Designing a minibinder for Vibrio cholerae thiol peroxidase

The target is thiol peroxidase, a peroxide-reducing enzyme from Vibrio cholerae serotype O1. The site spans several helices and neighbouring loops, where hydrophobic patches lie among polar and charged side chains.

Target sequence: MTVTFQNNPVSISGSFPKVGDRLPSFTLCGADLNDLNNEDFKGKKIVMSIFPSIDTPVCSKSVKVLQNALMTRSDTVLLCVSADLPFAMSRFCTEHAVANVTNASFFREPAFTERFGVNLNEGALRGLAARAVIVADEFGVITHSELVNEITNEPDYDRILMSL

Starting minibinder, 74 residues: SRIEEIGARMPESIQDDFVDYGALIFRANFRAGATADEVLDAMEQFFPFSAEEREEMRELIEEIFEEIAEEEAQ

Structure prediction before any mutation:
Amino acid sequence: MTVTFQNNPVSISGSFPKVGDRLPSFTLCGADLNDLNNEDFKGKKIVMSIFPSIDTPVCSKSVKVLQNALMTRSDTVLLCVSADLPFAMSRFCTEHAVANVTNASFFREPAFTERFGVNLNEGALRGLAARAVIVADEFGVITHSELVNEITNEPDYDRILMSL
Amino acid sequence: SRIEEIGARMPESIQDDFVDYGALIFRANFRAGATADEVLDAMEQFFPFSAEEREEMRELIEEIFEEIAEEEAQ
Repeated sequence: MTVTFQNNPVSISGSFPKVGDRLPSFTLCGADLNDLNNEDFKGKKIVMSIFPSIDTPVCSKSVKVLQNALMTRSDTVLLCVSADLPFAMSRFCTEHAVANVTNASFFREPAFTERFGVNLNEGALRGLAARAVIVADEFGVITHSELVNEITNEPDYDRILMSL
Repeated sequence: SRIEEIGARMPESIQDDFVDYGALIFRANFRAGATADEVLDAMEQFFPFSAEEREEMRELIEEIFEEIAEEEAQ
């Protein structure tokens, strides 16, 4: 399967989950360096924003837009997932007035990208995640499933928000 | 615009977001059932406002929500 980076094909591996599936199991590194897993979000809706790195312009814009669009939804968690170390993700949040997100890193759980079907297989971006947004309801059932074909494009914010 | 007036009061790092996405942001919070006060409470977690700034922003947000309500009633 392929996505594109700056219109160049990039091989992607794994099986990207679909609407109606249960959110796959995950173990990710949280901001305090403790593990986060599905049980930590039991009973909450999850907007899982997966991206190559918080240090790129599109990633930083989408995190800010989603945080602000969700800022009054106390039943919803914005879970930001990338290969970045938690320190870098925390620094981004401080610098950009982002407080209502949960940062999660797969730096020590690289199998995450294959399990979620976002693994960039080759080239300069290999080992990073493709850009994707998965929304799960409070029962862990996926209500929005978007693998962004061109990695530098923003996700479909309107469809994400309609799925909540 | 009212959205630009609100954006001008926000930290510089997010002002462009209000220019580009303010309509989407306020519609999303309107659809979530938020009041202007709830939006302002959420914003103040990032950036405190003076009492005067908060009241001015409340009025702008309430007008934005009234417009959204009219649009969605059509």

Nothing here is measured, and all structures and effects on binding are computed predictions. Each variant is built from and compared with the current lead, at first the starting design. Replacements are always in the binder.

1. What happens with Tyr21 to Glu, Asn29 to Gly and Ala32 to Phe in helix 2, plus Phe46 to Asn in helix 3? On the target, Tyr21 touches Lys61, Val65, Glu154 and Tyr157; Asn29 meets Asn68, Met71 and Thr72; Ala32 meets Arg73; and Phe46 meets Gln67 and Ala99. Computed binding goes down. Phe32 and Asn46 find new partners, but Gly29 loses contact, and Glu21, though paired with target Lys61, sits near the like-charged Glu154. Repulsion and lost hydrogen bonds may both contribute.

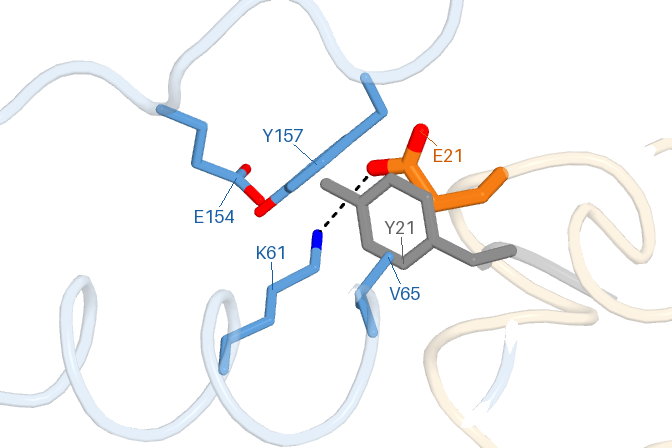
Tyr21 to Glu, with the old side chain gray, the new one orange, and target Lys61, Val65, Glu154 and Tyr157 blue. Only one of the repeated predictions is pictured each time, with dashes for its possible hydrogen bonds; the text counts only contacts that most of the models share.

2. How does Ser13 to Val fare in helix 2, where serine touches target His96 and its backbone hydrogen-bonds to Lys64? Predicted affinity increases, and this becomes the current lead. Valine keeps those contacts, while binder Ile14 settles against target Ala97. A more hydrophobic side chain probably suits the histidine ring.

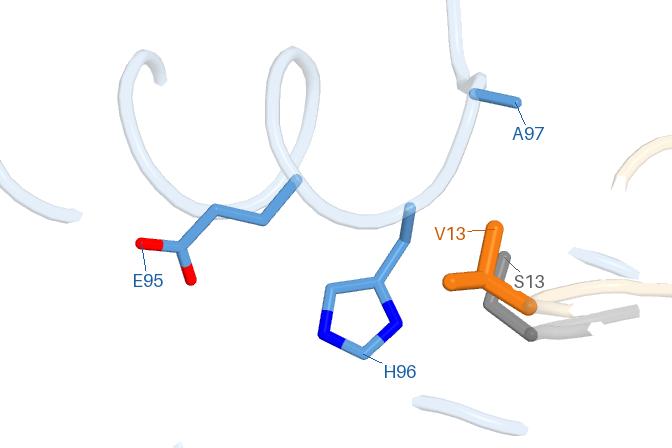
Ser13 to Val beside target Glu95, His96 and Ala97.

3. What of Leu24 to Phe with Phe46 to Asn? Leu24, in helix 2, rests on target Tyr157 and Leu161, and Phe46 on Gln67 and Ala99. Computed binding holds level, so neither is kept. Phe24 additionally reaches target Val65 and Ala69, whereas Asn46 only grazes the surface. A gain and a loss may cancel.

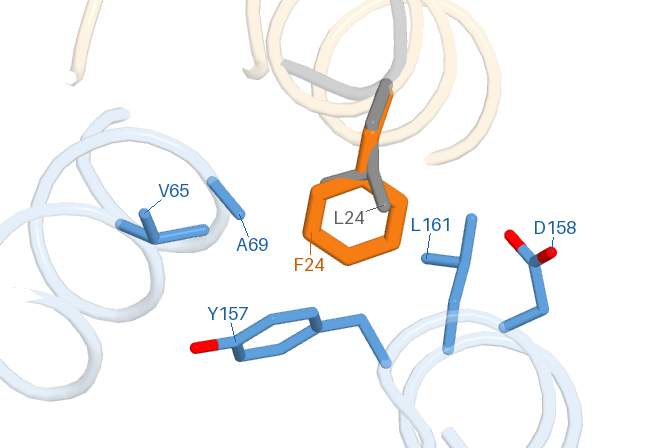
Leu24 to Phe among target Val65, Ala69, Tyr157 and Leu161.

4. What follows from Glu4 to Asn, Phe18 to Tyr, Phe46 to Gln and Met57 to Ile? Glu4 and Met57 lack stable target contacts, Phe18 in helix 2 brushes target Asn68, and Phe46 lies against Gln67 and Ala99. Predicted affinity is about the same, and the current lead stays. Gln46 hydrogen-bonds to target Gln67 and Asn68, but binder Val13 and Ile14 lose their packing, perhaps offsetting that gain.

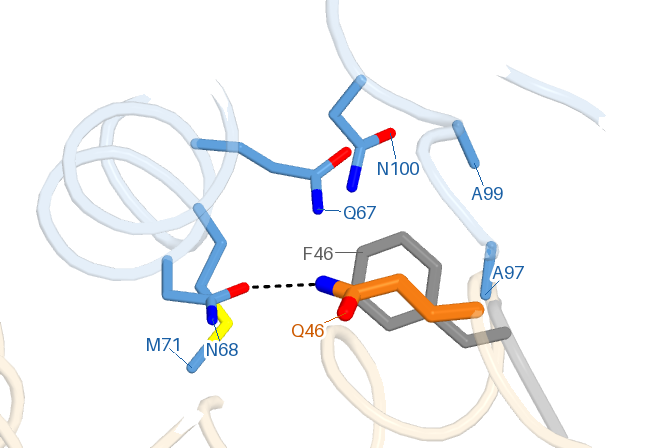
Phe46 to Gln near target Gln67, Asn68, Ala97 and Ala99.

5. And Phe18 to Tyr with Phe46 to Gln alone, again replacing the rings beside target Asn68, Gln67 and Ala99? Computed binding goes up slightly, and both are carried forward. Tyr18 leans on target Asn68, while Gln46 hydrogen-bonds to Gln67 and Asn68. Polar groups plausibly suit this amide-rich patch, and this time binder Val13 keeps its packing.

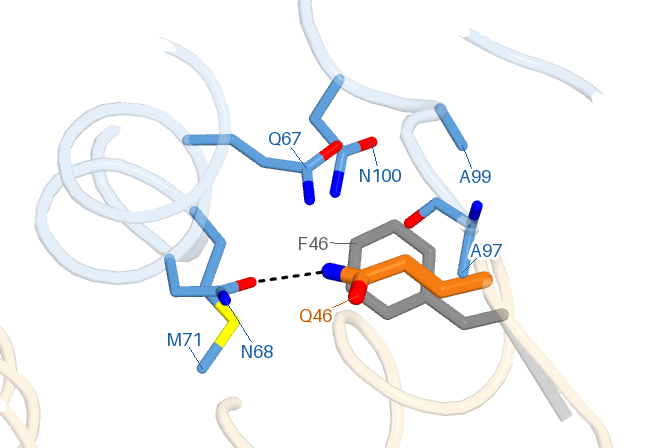
Phe46 to Gln facing target Gln67, Asn68, Ala97 and Asn100.

6. Do Met57 to Ile and Glu62 to Asn matter, at helix 4 positions with no lasting target contact? The pair is expected to make little difference and is left out. Neither new residue engages the target, which probably explains the result.

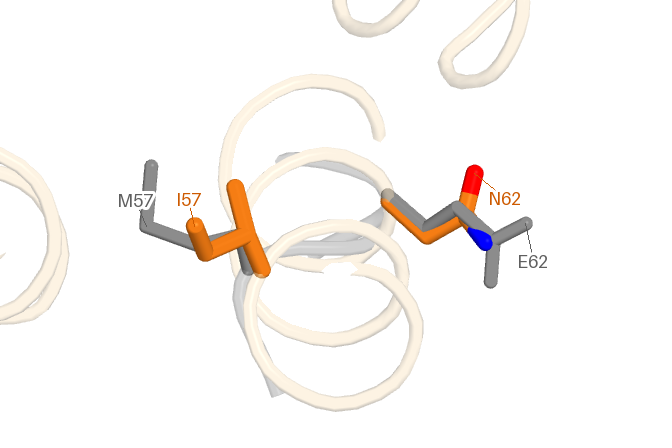
Met57 to Ile and Glu62 to Asn, with no target residue near enough to draw.

7. What comes of Glu5 to Arg and Gly7 to Ala in helix 1, Met10 to Leu in the following loop, and Ile14 to Val in helix 2? Only Ile14 reaches the target, skimming Lys64, His96 and Ala97. Predicted affinity increases, and all four join the current lead. Val14 touches only lightly and the others stay clear, while binder Gln46 gains a hydrogen bond to target Asn100 and other contacts lapse. These shifts do not clearly explain the gain. Alanine may steady helix 1, but its effect is not isolated.

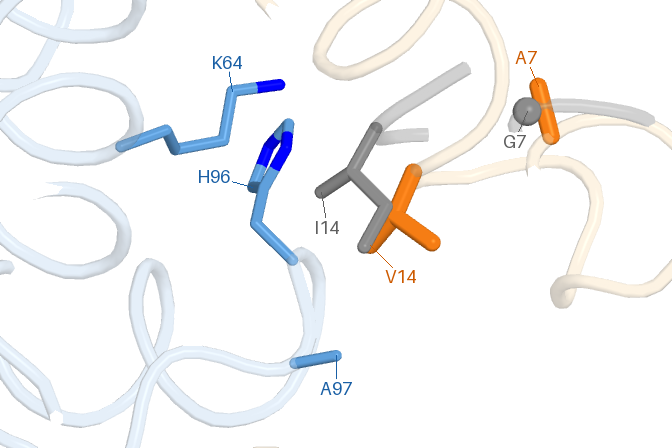
Ile14 to Val and Gly7 to Ala, with target Lys64, His96 and Ala97.

8. How do Asn29 to Ile, Glu38 to Gln, Gln45 to Asn and Gln46 to Tyr fare together? Asn29 hydrogen-bonds to target Asn68 and Thr72. In helix 3, Glu38 grazes target Thr72, both glutamines bond to Asn100, and Gln46 also bonds to Asn68. The set is expected to hurt binding. Ile29 lies against target Met71, Gln38 stays marginal, Asn45 scarcely reaches Asn100, and Tyr46 bonds to Gln67 instead. Losing the Asn29 hydrogen bonds is one plausible cause.

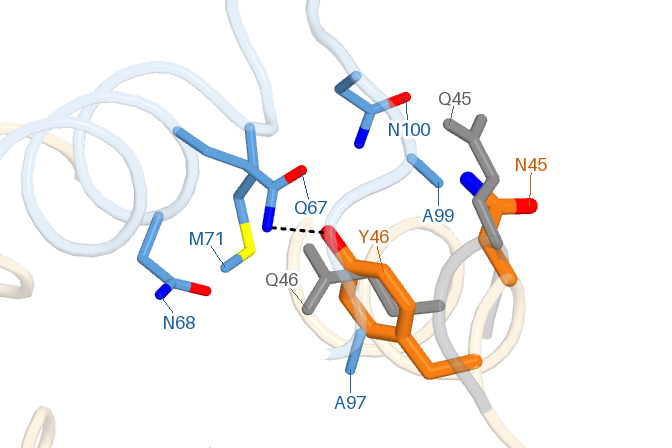
Gln46 to Tyr and Gln45 to Asn near target Gln67, Asn68 and Asn100.

9. What does Ala23 to Asp do, at a helix 2 position without a regular target partner? Computed binding hardly moves, and alanine stays. Aspartate finds no partner either, so its charge probably lies outside the interface.

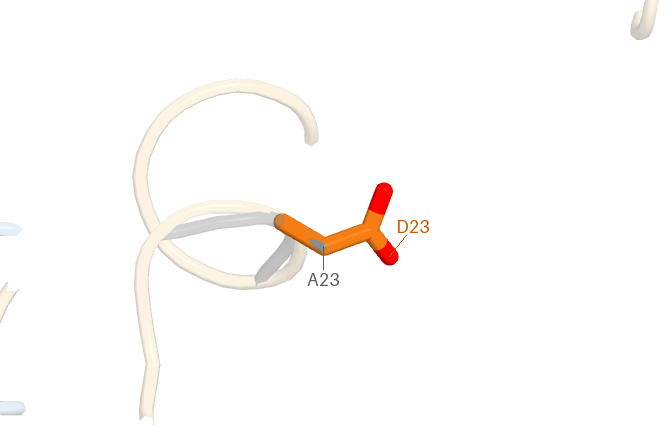
Ala23 to Asp, with no target residue close enough to show.

10. What about Tyr21 to Asp with Arg31 to Met, both in helix 2? Tyr21 lies across target Lys61, Val65 and Tyr157 and hydrogen-bonds to Glu154, while Arg31 has no stable contact. Predicted affinity decreases sharply. The binder cannot be placed reliably, so its new contacts are unknown. A short acid near target Glu154 could sacrifice packing and add repulsion, although Met31 may share the blame.

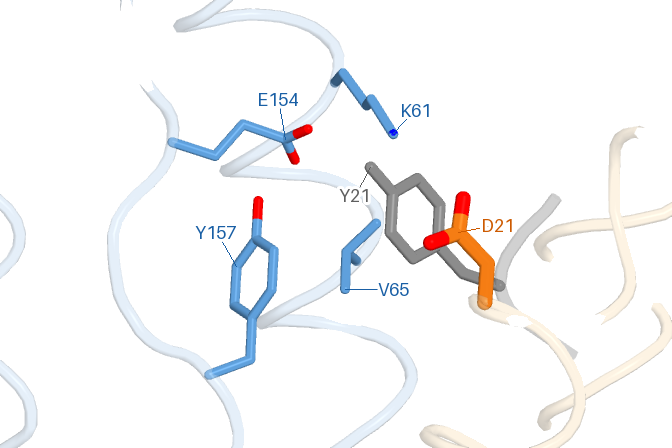
Tyr21 to Asp with target Lys61, Val65, Glu154 and Tyr157.

11. What is the effect of Asn29 to Leu with Met43 to Leu? Asn29 hydrogen-bonds to the target backbone at Asn68 and Thr72, and Met43 in helix 3 touches target Met71. Computed binding goes down. Both leucines contact Met71, but the hydrogen bonds from binder positions 29, 45 and 46 disappear. Hydrophobic contact seems a poor substitute for the Asn29 amide, though Leu43 could also carry a cost.

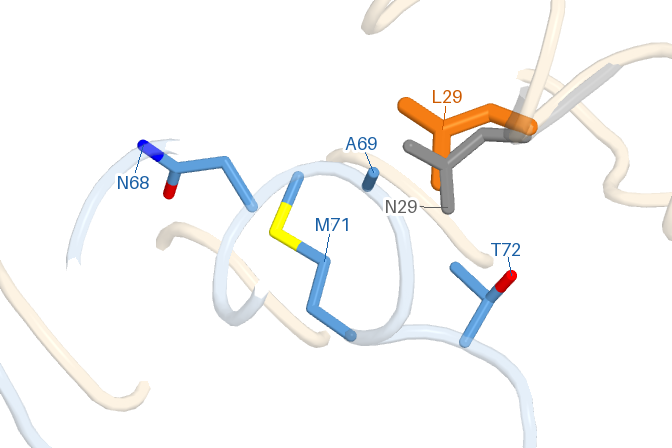
Asn29 to Leu beside target Asn68, Ala69, Met71 and Thr72.

12. Where do Tyr21 to Arg, Leu24 to Asn, Ala28 to Phe and Ala34 to Thr take the design? The first three positions, along helix 2, cover a target surface including Val65, Ala69, Tyr157 and Leu161, while Ala34 in a loop meets target Thr72. This variant is expected to hurt binding greatly. No dependable bound arrangement emerges. Possibly Asn24 gives up hydrophobic packing while Phe28 crowds a close fit.

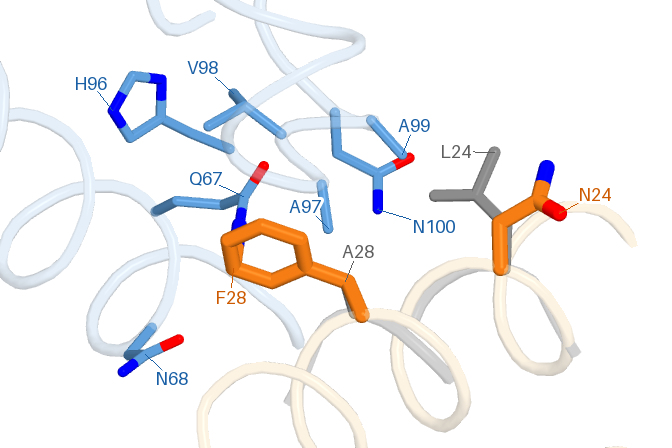
Ala28 to Phe and Leu24 to Asn, with the old binder laid onto the new pose near target Gln67, Asn68 and His96 through Asn100.

13. How does the binder respond to Gln45 to Pro, where glutamine hydrogen-bonds to target Asn100? Predicted affinity decreases slightly. Proline makes no lasting contact, and binder Gln46 trades its usual hydrogen bonds for the backbone of target Val98. Lacking a backbone amide hydrogen, proline may also distort helix 3.

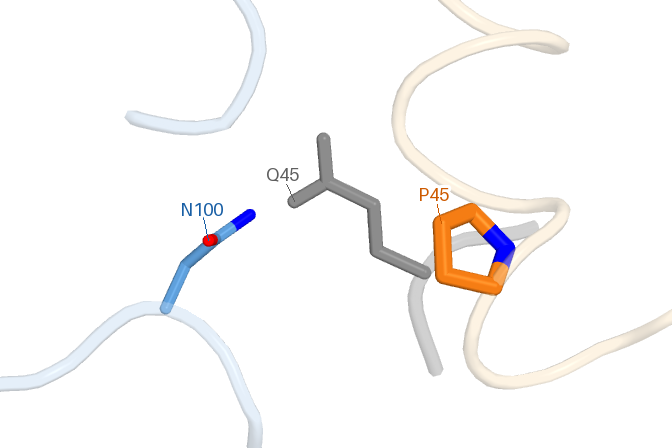
Gln45 to Pro beside target Asn100.

14. What results from Ala28 to Ile with Asn29 to Phe? Ala28 sits against target Ala69 and Leu161, and Asn29 bonds to Asn68 and Thr72. Computed binding goes down steeply. Both new residues touch the target, but the Asn29 hydrogen bonds vanish, binder Tyr21 loses target Glu154 and Tyr157, and binder Leu24 loses Leu161. The added bulk probably levers helix 2 out of position.

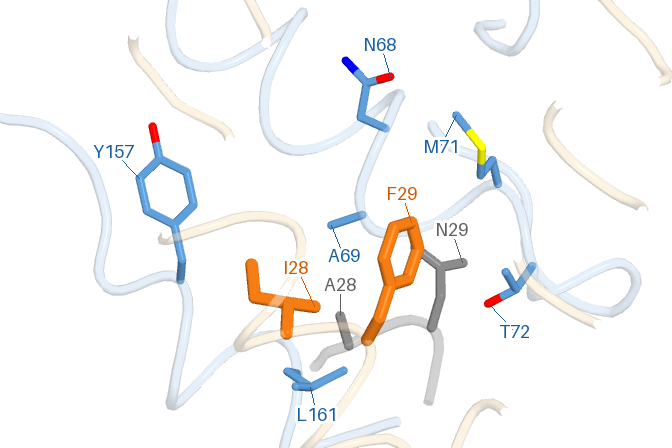
Asn29 to Phe and Ala28 to Ile among target Asn68, Ala69, Met71, Thr72 and Leu161.

15. Does Tyr18 to Phe, restoring the original ring against target Asn68, change anything? Predicted affinity is essentially unchanged, and tyrosine stays. Phe18 keeps the contact, so the hydroxyl appears dispensable. Binder Gln45 and Gln46 lose their hydrogen bonds, suggesting that those contribute only modestly.

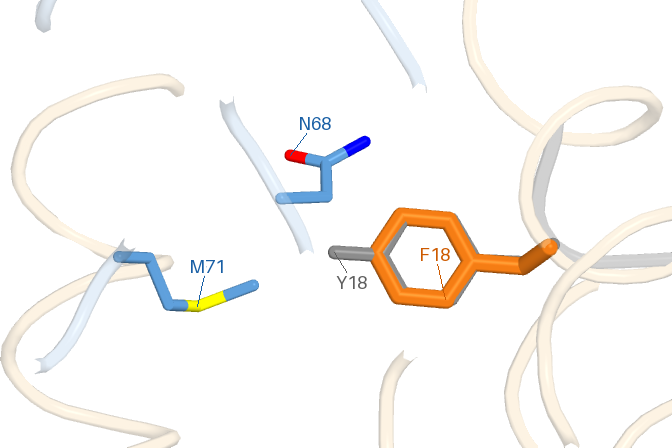
Tyr18 to Phe near target Asn68 and Met71.

16. What does Met43 to Val do where methionine rests on target Met71? It is expected to hurt binding. Valine still touches Met71, and binder Gln46 loses its bond to target Asn100, but that loss was tolerated before. The contacts leave the cause unclear; a short, beta-branched residue may support helix 3 less well.

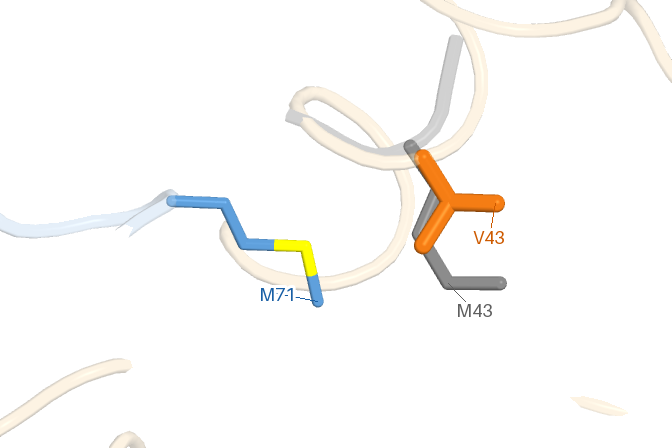
Met43 to Val beside target Met71.

17. How does Tyr21 to Arg fare alongside Glu59 to Ala? Tyr21 contacts target Lys61, Val65, Glu154 and Tyr157, while Glu59 in helix 4 has no stable target partner. Computed binding stays about level, and the current lead stands. Arginine keeps the packing against Val65 and Tyr157 and forms a salt bridge with Glu154, perhaps balancing repulsion from Lys61. Arg21 alone is therefore unlikely to explain variant 12.

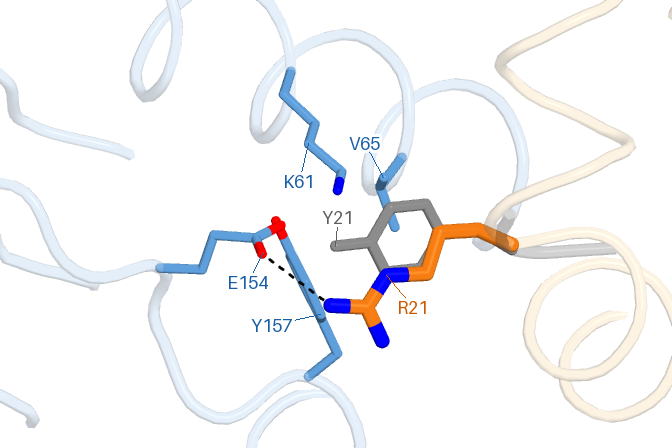
Tyr21 to Arg among target Lys61, Val65, Glu154 and Tyr157.

18. What happens with Val39 to Ile in helix 3, where valine skims target Met71 and Thr72? Predicted affinity shows no real change, so valine stays. Isoleucine remains just as peripheral, which may be why. Binder Met43 loses its target packing and Gln46 its hydrogen bonds, without evident cost.

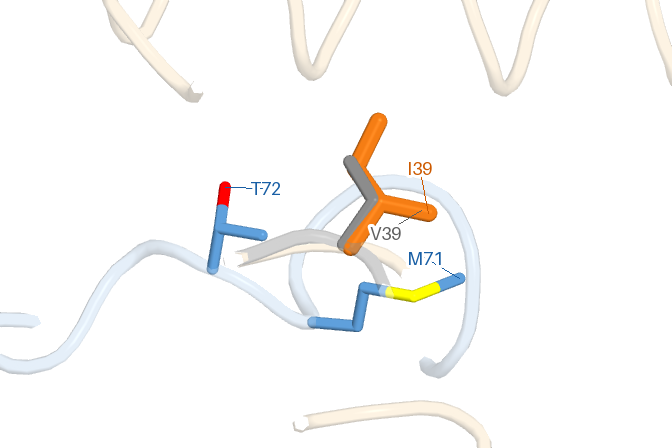
Val39 to Ile near target Met71 and Thr72.

The best design overall is variant 7, with predicted binding far stronger than at the start. It carries Glu5 to Arg, Gly7 to Ala, Met10 to Leu, Ser13 to Val, Ile14 to Val, Phe18 to Tyr and Phe46 to Gln.

Final sequence: SRIERIAARLPEVVQDDYVDYGALIFRANFRAGATADEVLDAMEQQFPFSAEEREEMRELIEEIFEEIAEEEAQ

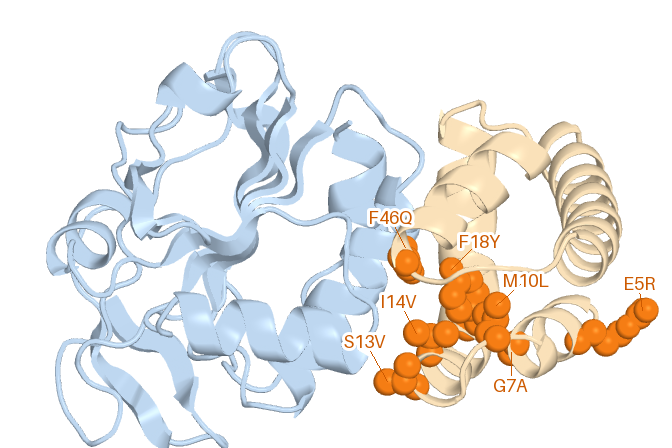
The final complex, with the target pale blue, the binder pale orange, and side chains that differ from the start as orange spheres.

The predictions favor a binder whose helix 2 lies closely along the target. Position 21 suits a long side chain that covers target Val65 and Tyr157 and offers Glu154 a hydrogen-bond donor, as tyrosine and arginine do. They also favor a hydrophobic residue at 24, a small one at 28, and asparagine at 29 to bond with the target backbone, although these preferences all come from combined replacements. Valine at 13, against target His96, is the only gain traced to a single replacement, and either phenylalanine or tyrosine serves at 18.

In helix 3, the predictions favor methionine at 43 beside target Met71 and, more mildly, glutamines at 45 and 46 near target Asn68 and Asn100. They argue against acids at 21, bulky residues at 28, loss of the amide at 29, valine at 43 and proline at 45.